# Nanobody swaps against the putative sulfurtransferase DsrE

The target is the bacterial putative sulfurtransferase DsrE: MKLGIVVLTTPYTFQNMDTAISLAGAALEKGHQAMIFLYMDGVIAASNLIKPGNDRSIPLKMQSLIEKGVKITPCGVCCNYRGVRQADSQPGIRHAGIAALGQLVSECDRVLTLGF

Starting nanobody (both chains numbered sequentially): EVQLQESGGGLVQAGGSLRLSCAASGSRPFIILRGWYRQAPGKQREVVAVIFMFGITDYVDSVKGRFTISRDNAKNTVYLQMNSLKPEDTAVYYCNVMVAGEIAYSEWGKGTLVTVSS

The two are predicted to dock like this:
Amino acid sequence: MKLGIVVLTTPYTFQNMDTAISLAGAALEKGHQAMIFLYMDGVIAASNLIKPGNDRSIPLKMQSLIEKGVKITPCGVCCNYRGVRQADSQPGIRHAGIAALGQLVSECDRVLTLGF
Amino acid sequence: EVQLQESGGGLVQAGGSLRLSCAASGSRPFIILRGWYRQAPGKQREVVAVIFMFGITDYVDSVKGRFTISRDNAKNTVYLQMNSLKPEDTAVYYCNVMVAGEIAYSEWGKGTLVTVSS
């Protein structure tokens, strides 16, 4: 089974990225595959400039998923609107066009959208 | 729950045109993306065209310049204008919507067959 997760909201202010990380991790533990697409404000999570302070580190949790084979893809247009440059993105994250979201929808057996 | 109904498919000669429609009905949560997808016999479903909630569109390379996605928000309808059709465009065409909300999922239509004869 391949699970697609689309995150629409910025990390820390909303818990949707945390939920996506937990769902992807659980899918892997059950022997499934997972993909995460960052859409709208969700693309902020792709930044390598996030400074978590003493809070949980969303970037480190994302890196753990990437190392386990989870593809995490931010929408390039959404990144451009928010000043999230490819050069300032976490290792293993490549910006993609809106058609990549369409590809996720067609490839995944189940797609969940975590939004407002 | 959103229900989708595709229409406009049929048999057409190569070089011809068709216009597909996808009307949405039922409960209407916030739709953030609409798209057209196609599945040829023995192949995986592939994306054809998508339209962002703010009107930005994108296409798979093989249909750029030939296909146009558009919408009529008053009618809750998305269209796919397919010009200069080729036999490799033969497939069942599906529309899909992506819905925002608490936890939302994509909704698929039932599909409409497009056959392009050489």

All structures and outcomes here come from a structural model, so treat them as likely predictions that no experiment has checked.

## 1. F52->K and A104->P

The starting nanobody is the first template. It has no reliable placement on DsrE, so neither F52 in its CDR2 nor A104 in its CDR3 has a known partner. Computed binding goes down with these swaps. The variant also fails to settle, leaving no contacts to explain the drop.

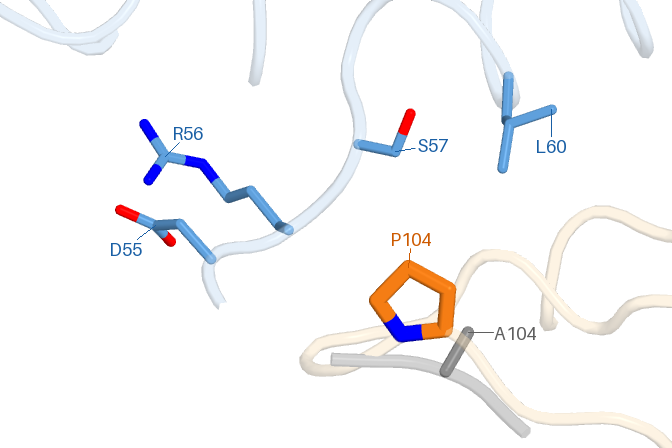
A104->P near target D55, R56, S57 and L60, with the old binder overlaid on the new pose (old side chain gray, new orange, target blue). These views use one predicted model apiece and draw its polar contacts as dashes; the text goes by what most predictions agree on, which may be fewer bonds.

## 2. F52->K and M98->L

The same CDR2 lysine comes with a conservative swap at CDR3 M98, whose partners are also unknown. The pair is predicted to be harmful. Placement stays uncertain, and although both variants so far share K52, neither tests it alone.

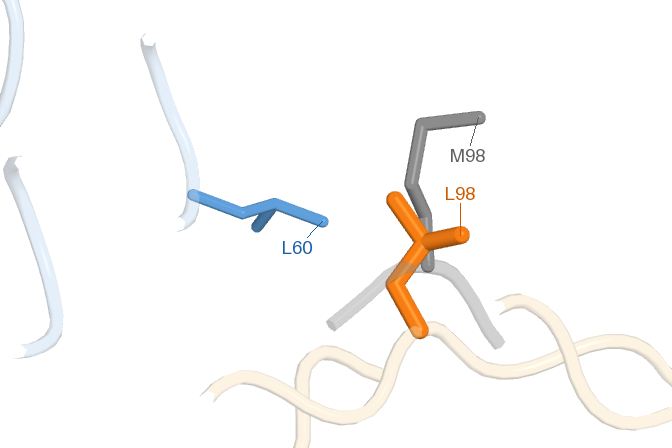
M98->L near target L60, with the old binder overlaid on the new pose.

## 3. F52->H, M98->K and A100->G

Binder F52 and M98, still without defined contacts, become more polar, while CDR3 A100 loses its methyl group. The modelled interaction gets weaker. No dependable pose emerges to show why.

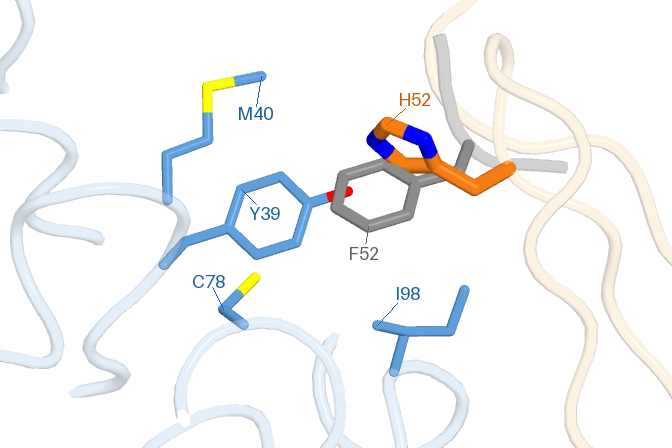
F52->H with target Y39, M40, C78 and I98.

## 4. F52->M and N96->V

A flexible hydrophobe replaces the binder's ring at 52, and a branched one replaces N96 at the base of CDR3. Neither old residue has an established contact. This combination is computed to be unfavorable, and its docking is too uncertain to assign blame.

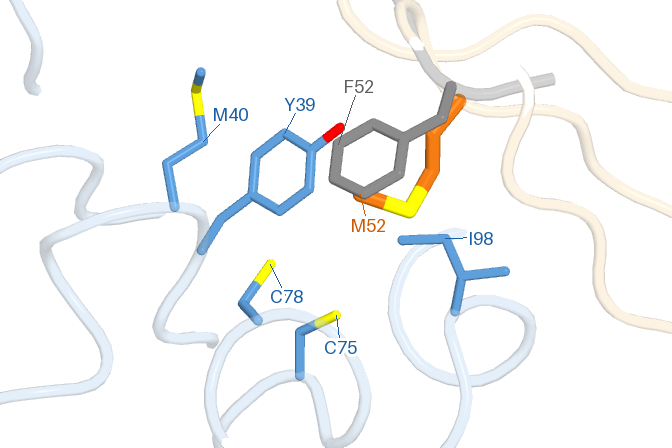
F52->M with target Y39, M40, C75, C78 and I98.

## 5. V50->Y, M53->L and A104->H

Rings arrive at binder V50 in CDR2 and A104 in CDR3, and CDR2 M53 becomes branched. What the old residues touch is unknown. Computed binding falls, again without a trustworthy interface to inspect.

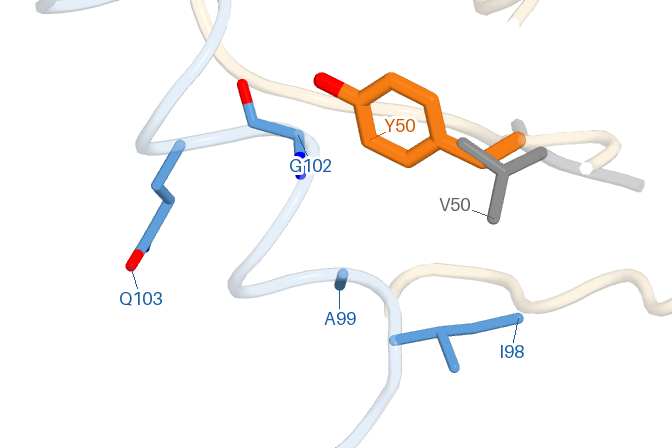
V50->Y with target I98, A99, G102 and Q103.

## 6. D58->S and N96->F

The binder loses a negative charge at CDR2 D58 and gains a ring at N96, both with undetermined partners. The swaps are predicted to be harmful together. The pose remains unresolved, and so does the cause.

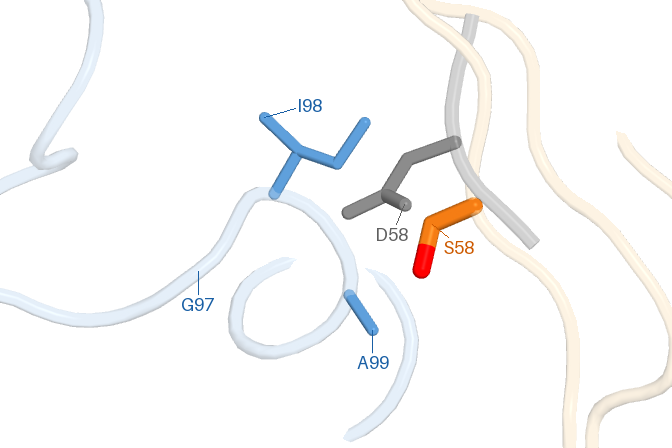
D58->S with target G97, I98 and A99.

## 7. N96->D and A100->W

CDR3 takes an acid at N96 and a large indole at A100, neither of which has an assigned contact. The modelled interaction weakens. The variant finds no convincing position either, so I can't offer a structural reason.

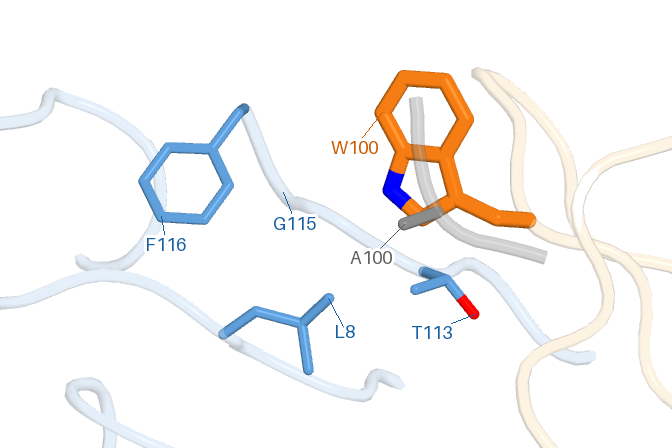
A100->W with target L8, T113, G115 and F116.

## 8. E102->P

Binder E102 is a flexible, charged CDR3 residue with no known partner. Swapping it for proline is computed to be favorable, and this variant becomes the template.

The nanobody now has a credible pose, with a backbone hydrogen bond between P102 and target G115. Proline has no amide hydrogen, so it must contribute its carbonyl. Its ring restricts the backbone, which probably holds CDR3 in a shape suited to the end of the target chain. Removing the charge may also help.

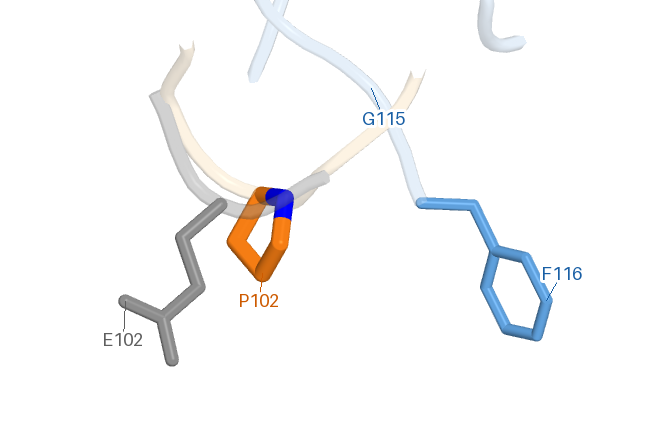
E102->P with target G115 and F116.

## 9. P29->E

Binder P29 sits in CDR1 and makes no consistent contact with DsrE. With glutamate there, computed binding goes down.

The pose becomes uncertain again. No lost contact at 29 explains this, but the proline may help shape CDR1 for the residues that do reach the target.

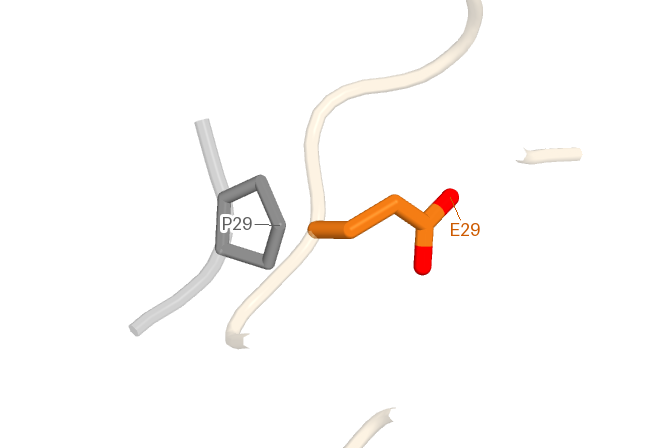
P29->E, with no target residue near enough to draw.

## 10. A104->I

The backbone of binder A104 hydrogen-bonds to that of T113, in a target strand. Enlarging it to isoleucine is predicted to be very harmful.

The model can no longer place the nanobody reliably. Backbone pairing requires a close approach, and a bulky side chain plausibly obstructs it. The earlier proline and histidine variants fit a preference for alanine, though both carried other swaps.

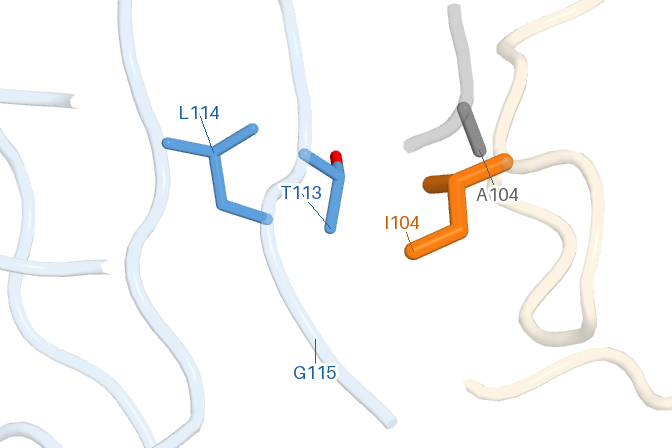
A104->I with target T113, L114 and G115.

## 11. I56->L and I103->L

Binder I56 in CDR2 rests against target V77, while I103 in CDR3 grazes target L112, T113 and L114. The swaps are predicted to be harmless but bring no clear gain, so the template stays.

L56 keeps the V77 contact and L103 settles against target L112, while the bond from binder P102 to target G115 disappears. These changes may offset each other, and exchanging isomers preserves size and hydrophobicity.

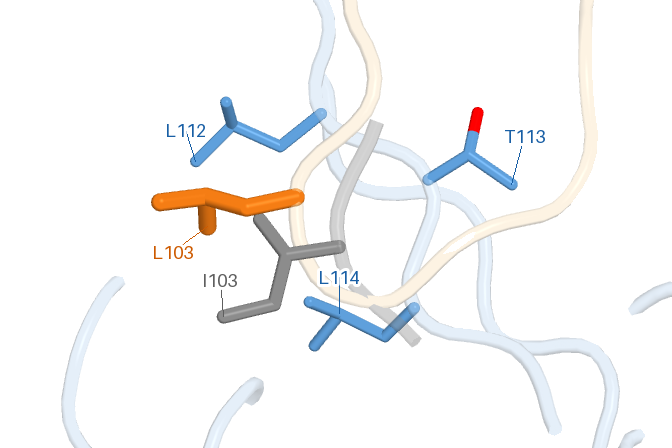
I103->L with target L112, T113 and L114.

## 12. R34->K, F52->M and M98->V

Binder R34 in CDR1 has no stable partner. F52 lies against target Y39, V77, C78 and I98, and M98 against target V6 and L101. The modelled interaction gets much stronger, and all three swaps enter the template.

K34 still has no steady contact, M52 keeps Y39 and I98, and V98 only brushes target V105 and T113. Elsewhere, binder I32 gains target M40, V47 gains Q103, and D58 hydrogen-bonds to the backbone of A99, while binder Y105 loses target L112.

Less bulk may let the nanobody seat better against the target helix, but no swap can be credited individually. F52->M was also part of the unfavorable variant 4, on a different template and with a different partner.

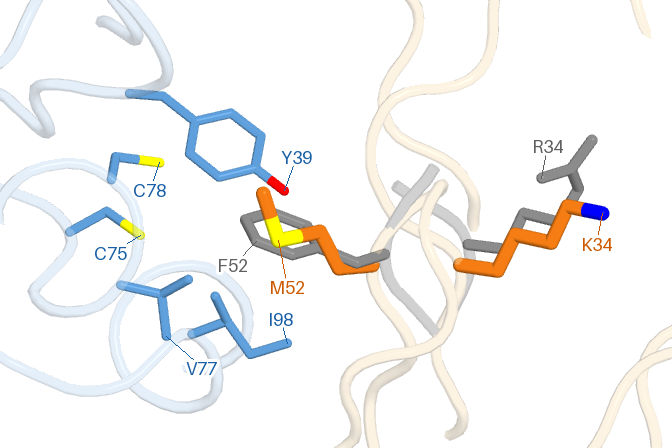
F52->M and R34->K with target Y39, C75, V77, C78 and I98.

## 13. D58->S, P102->G and Y105->L

Binder D58 contacts target I98 and A99, hydrogen-bonding to the A99 backbone. In this template, P102 only skims target T113 through F116, and CDR3 Y105 skims R110 and V111. The trio is computed to be unfavorable.

S58 loses the hydrogen bond and most of its packing, G102 just brushes T113, and L105 leans on R110. Binder N96 gains target V105, while V47 loses Q103. The shorter reach at 58 and a looser CDR3 are both plausible costs.

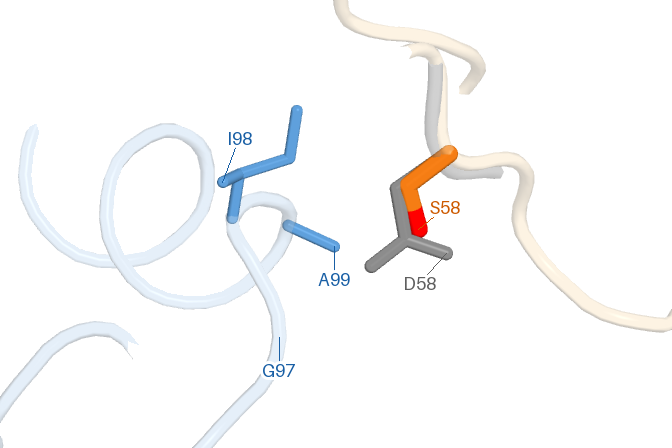
D58->S with target G97, I98 and A99.

## 14. L33->M and V99->K

In CDR1, binder L33 sits against I98 and L101 of the target helix. In CDR3, V99 makes only slight contact with target T113. Computed binding goes up sharply, and this is the new template.

M33 now contacts target L101 and G102, and K99 hydrogen-bonds to T113 through its own backbone. Binder N96 gains target V105, I103 gains L114, and Y105 regains L112. Binder I32 gives up target L8, M40 and a hydrogen bond to Y39.

Flexible methionine may fit the helix better while CDR3 aligns more closely with the strand. The swaps are not tested separately, and nothing points to a salt bridge from the lysine.

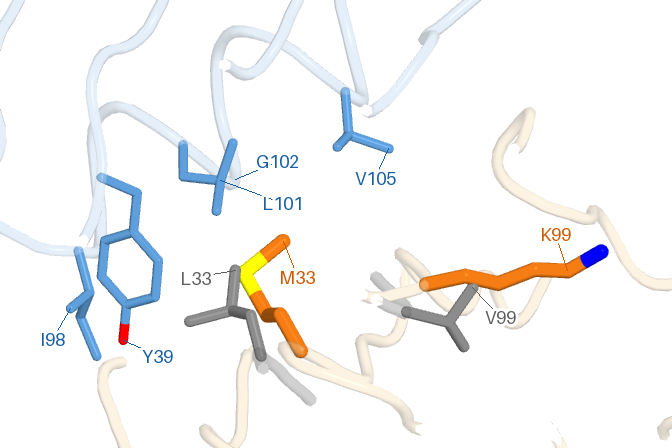
L33->M and V99->K with target Y39, I98, L101, G102 and V105.

## 15. N96->I, V98->M and P102->N

Binder N96 rests on target V105, and V98 grazes V105 and T113. P102 now has its backbone bond to target G115 and lies against F116. The modelled interaction gets far weaker.

No reliable pose survives. Losing the proline's rigidity is a reasonable suspect given variant 8, but the changes at 96 and 98 could also disturb CDR3.

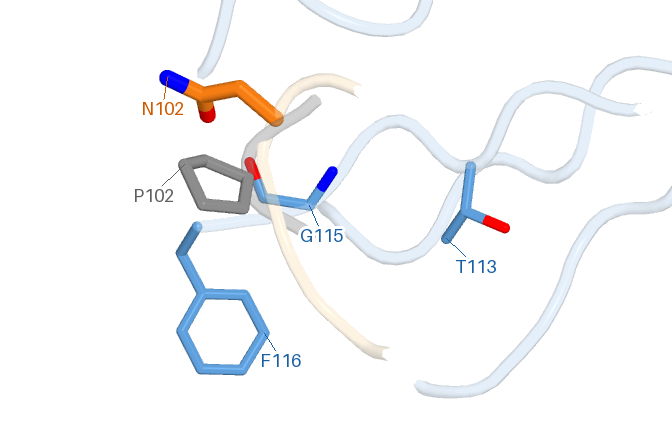
P102->N with target T113, G115 and F116.

## 16. I32->L and N96->Y

Binder I32 in CDR1 contacts target Y39, and N96 contacts target V105. Together these swaps are predicted to be strongly harmful.

Both contacts persist, L32 adds target L8, and binder G101 gains a backbone bond to G115. However, binder I103 loses target L114, Y105 loses L112, and S106 loses its backbone bond to V111. The tyrosine's bulk or the reshaped residue 32 may pry CDR3 off the strand, outweighing the local gains.

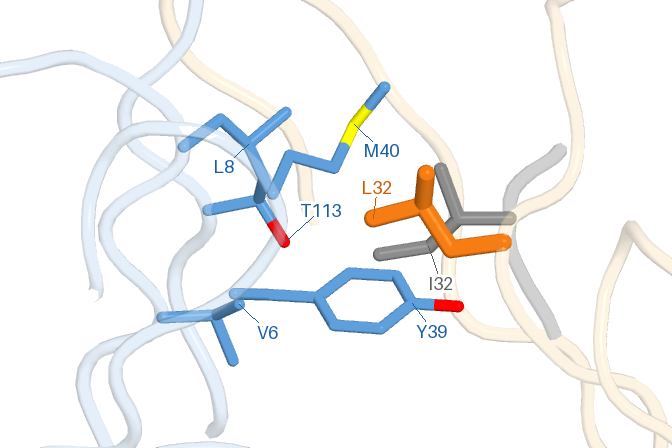
I32->L with target V6, L8, Y39, M40 and T113.

## 17. D58->N and P102->G

Binder D58 sits against target I98, while P102 engages G115 and F116. With an amide at 58 and glycine at 102, computed binding drops steeply.

N58 keeps I98, and framework R45 gains a hydrogen bond involving target S106. G102 loses both the G115 bond and the F116 packing, and only brushes T113 to G115. Glycine offers neither rigidity nor a hydrophobic surface, which likely matters, though losing the charge at 58 may contribute.

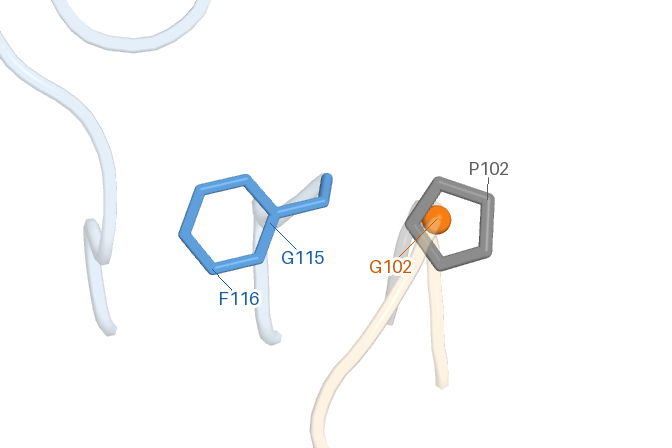
P102->G with target G115 and F116.

## 18. G101->H and Y105->K

Binder G101 lightly touches target T113 and G115, and Y105 lies against target R110 and L112. The pair is computed to be highly unfavorable.

H101 has no lasting contact. K105 still meets R110, but brings a positive charge beside it and loses L112. Binder P102 loses G115 and F116, and I103 loses L114. Gains by binder R45, V47 and D58 at target S106, Q103 and I98 do not compensate. Charge repulsion and a distorted turn without glycine are both plausible causes.

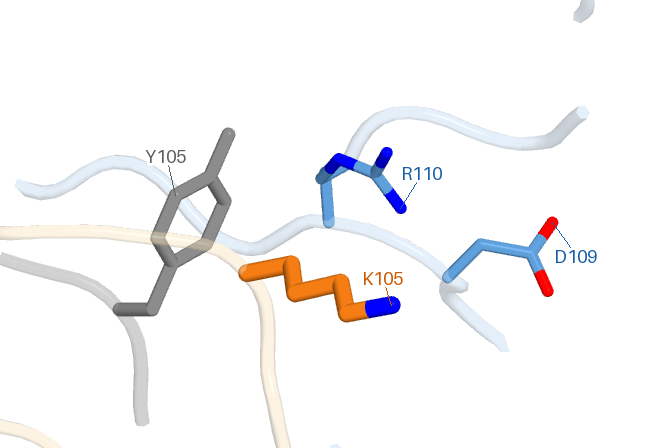
Y105->K near target D109 and R110, with the old binder overlaid on the new pose.

## What DsrE wants from a binder

The best design is variant 14, carrying L33->M, R34->K, F52->M, M98->V, V99->K and E102->P. Its predicted binding is far stronger than the start's, and the model places it confidently.

Final sequence: EVQLQESGGGLVQAGGSLRLSCAASGSRPFIIMKGWYRQAPGKQREVVAVIMMFGITDYVDSVKGRFTISRDNAKNTVYLQMNSLKPEDTAVYYCNVVKAGPIAYSEWGKGTLVTVSS

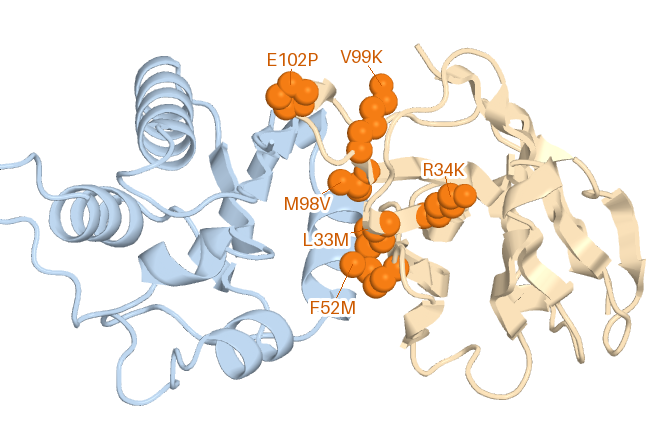
The final complex, with the target pale blue, the binder pale orange and side chains that differ from the start as orange spheres.

The predictions favor a CDR3 that runs along the target's last strand and tail. Binder S106, A104 and P102 pair backbone to backbone with target V111, T113 and G115, and the K99 backbone also bonds to T113. Single swaps support proline at 102, which also covers target F116, and small alanine at 104. Binder 103 suits an aliphatic side chain near target L112 and L114, while tyrosine at 105 spans R110 and L112.

They also favor mostly hydrophobic cover for the target helix from I98 to S106. Binder V50, M52 and D58 meet I98, M33 meets L101 and G102, and framework Y37, V47 and W108 join N96 around G102 and V105. Binder R45 hydrogen-bonds to the backbone of target S106 and C108. Nearby, binder I32 and M52 cover target Y39, and M53 covers M40.

The predictions argue against isoleucine at binder 104 and glutamate at 29 or 102. On the less direct evidence of combined swaps, they also disfavor replacing N96 or G101, putting glycine at 102, and placing a positive charge beside target R110.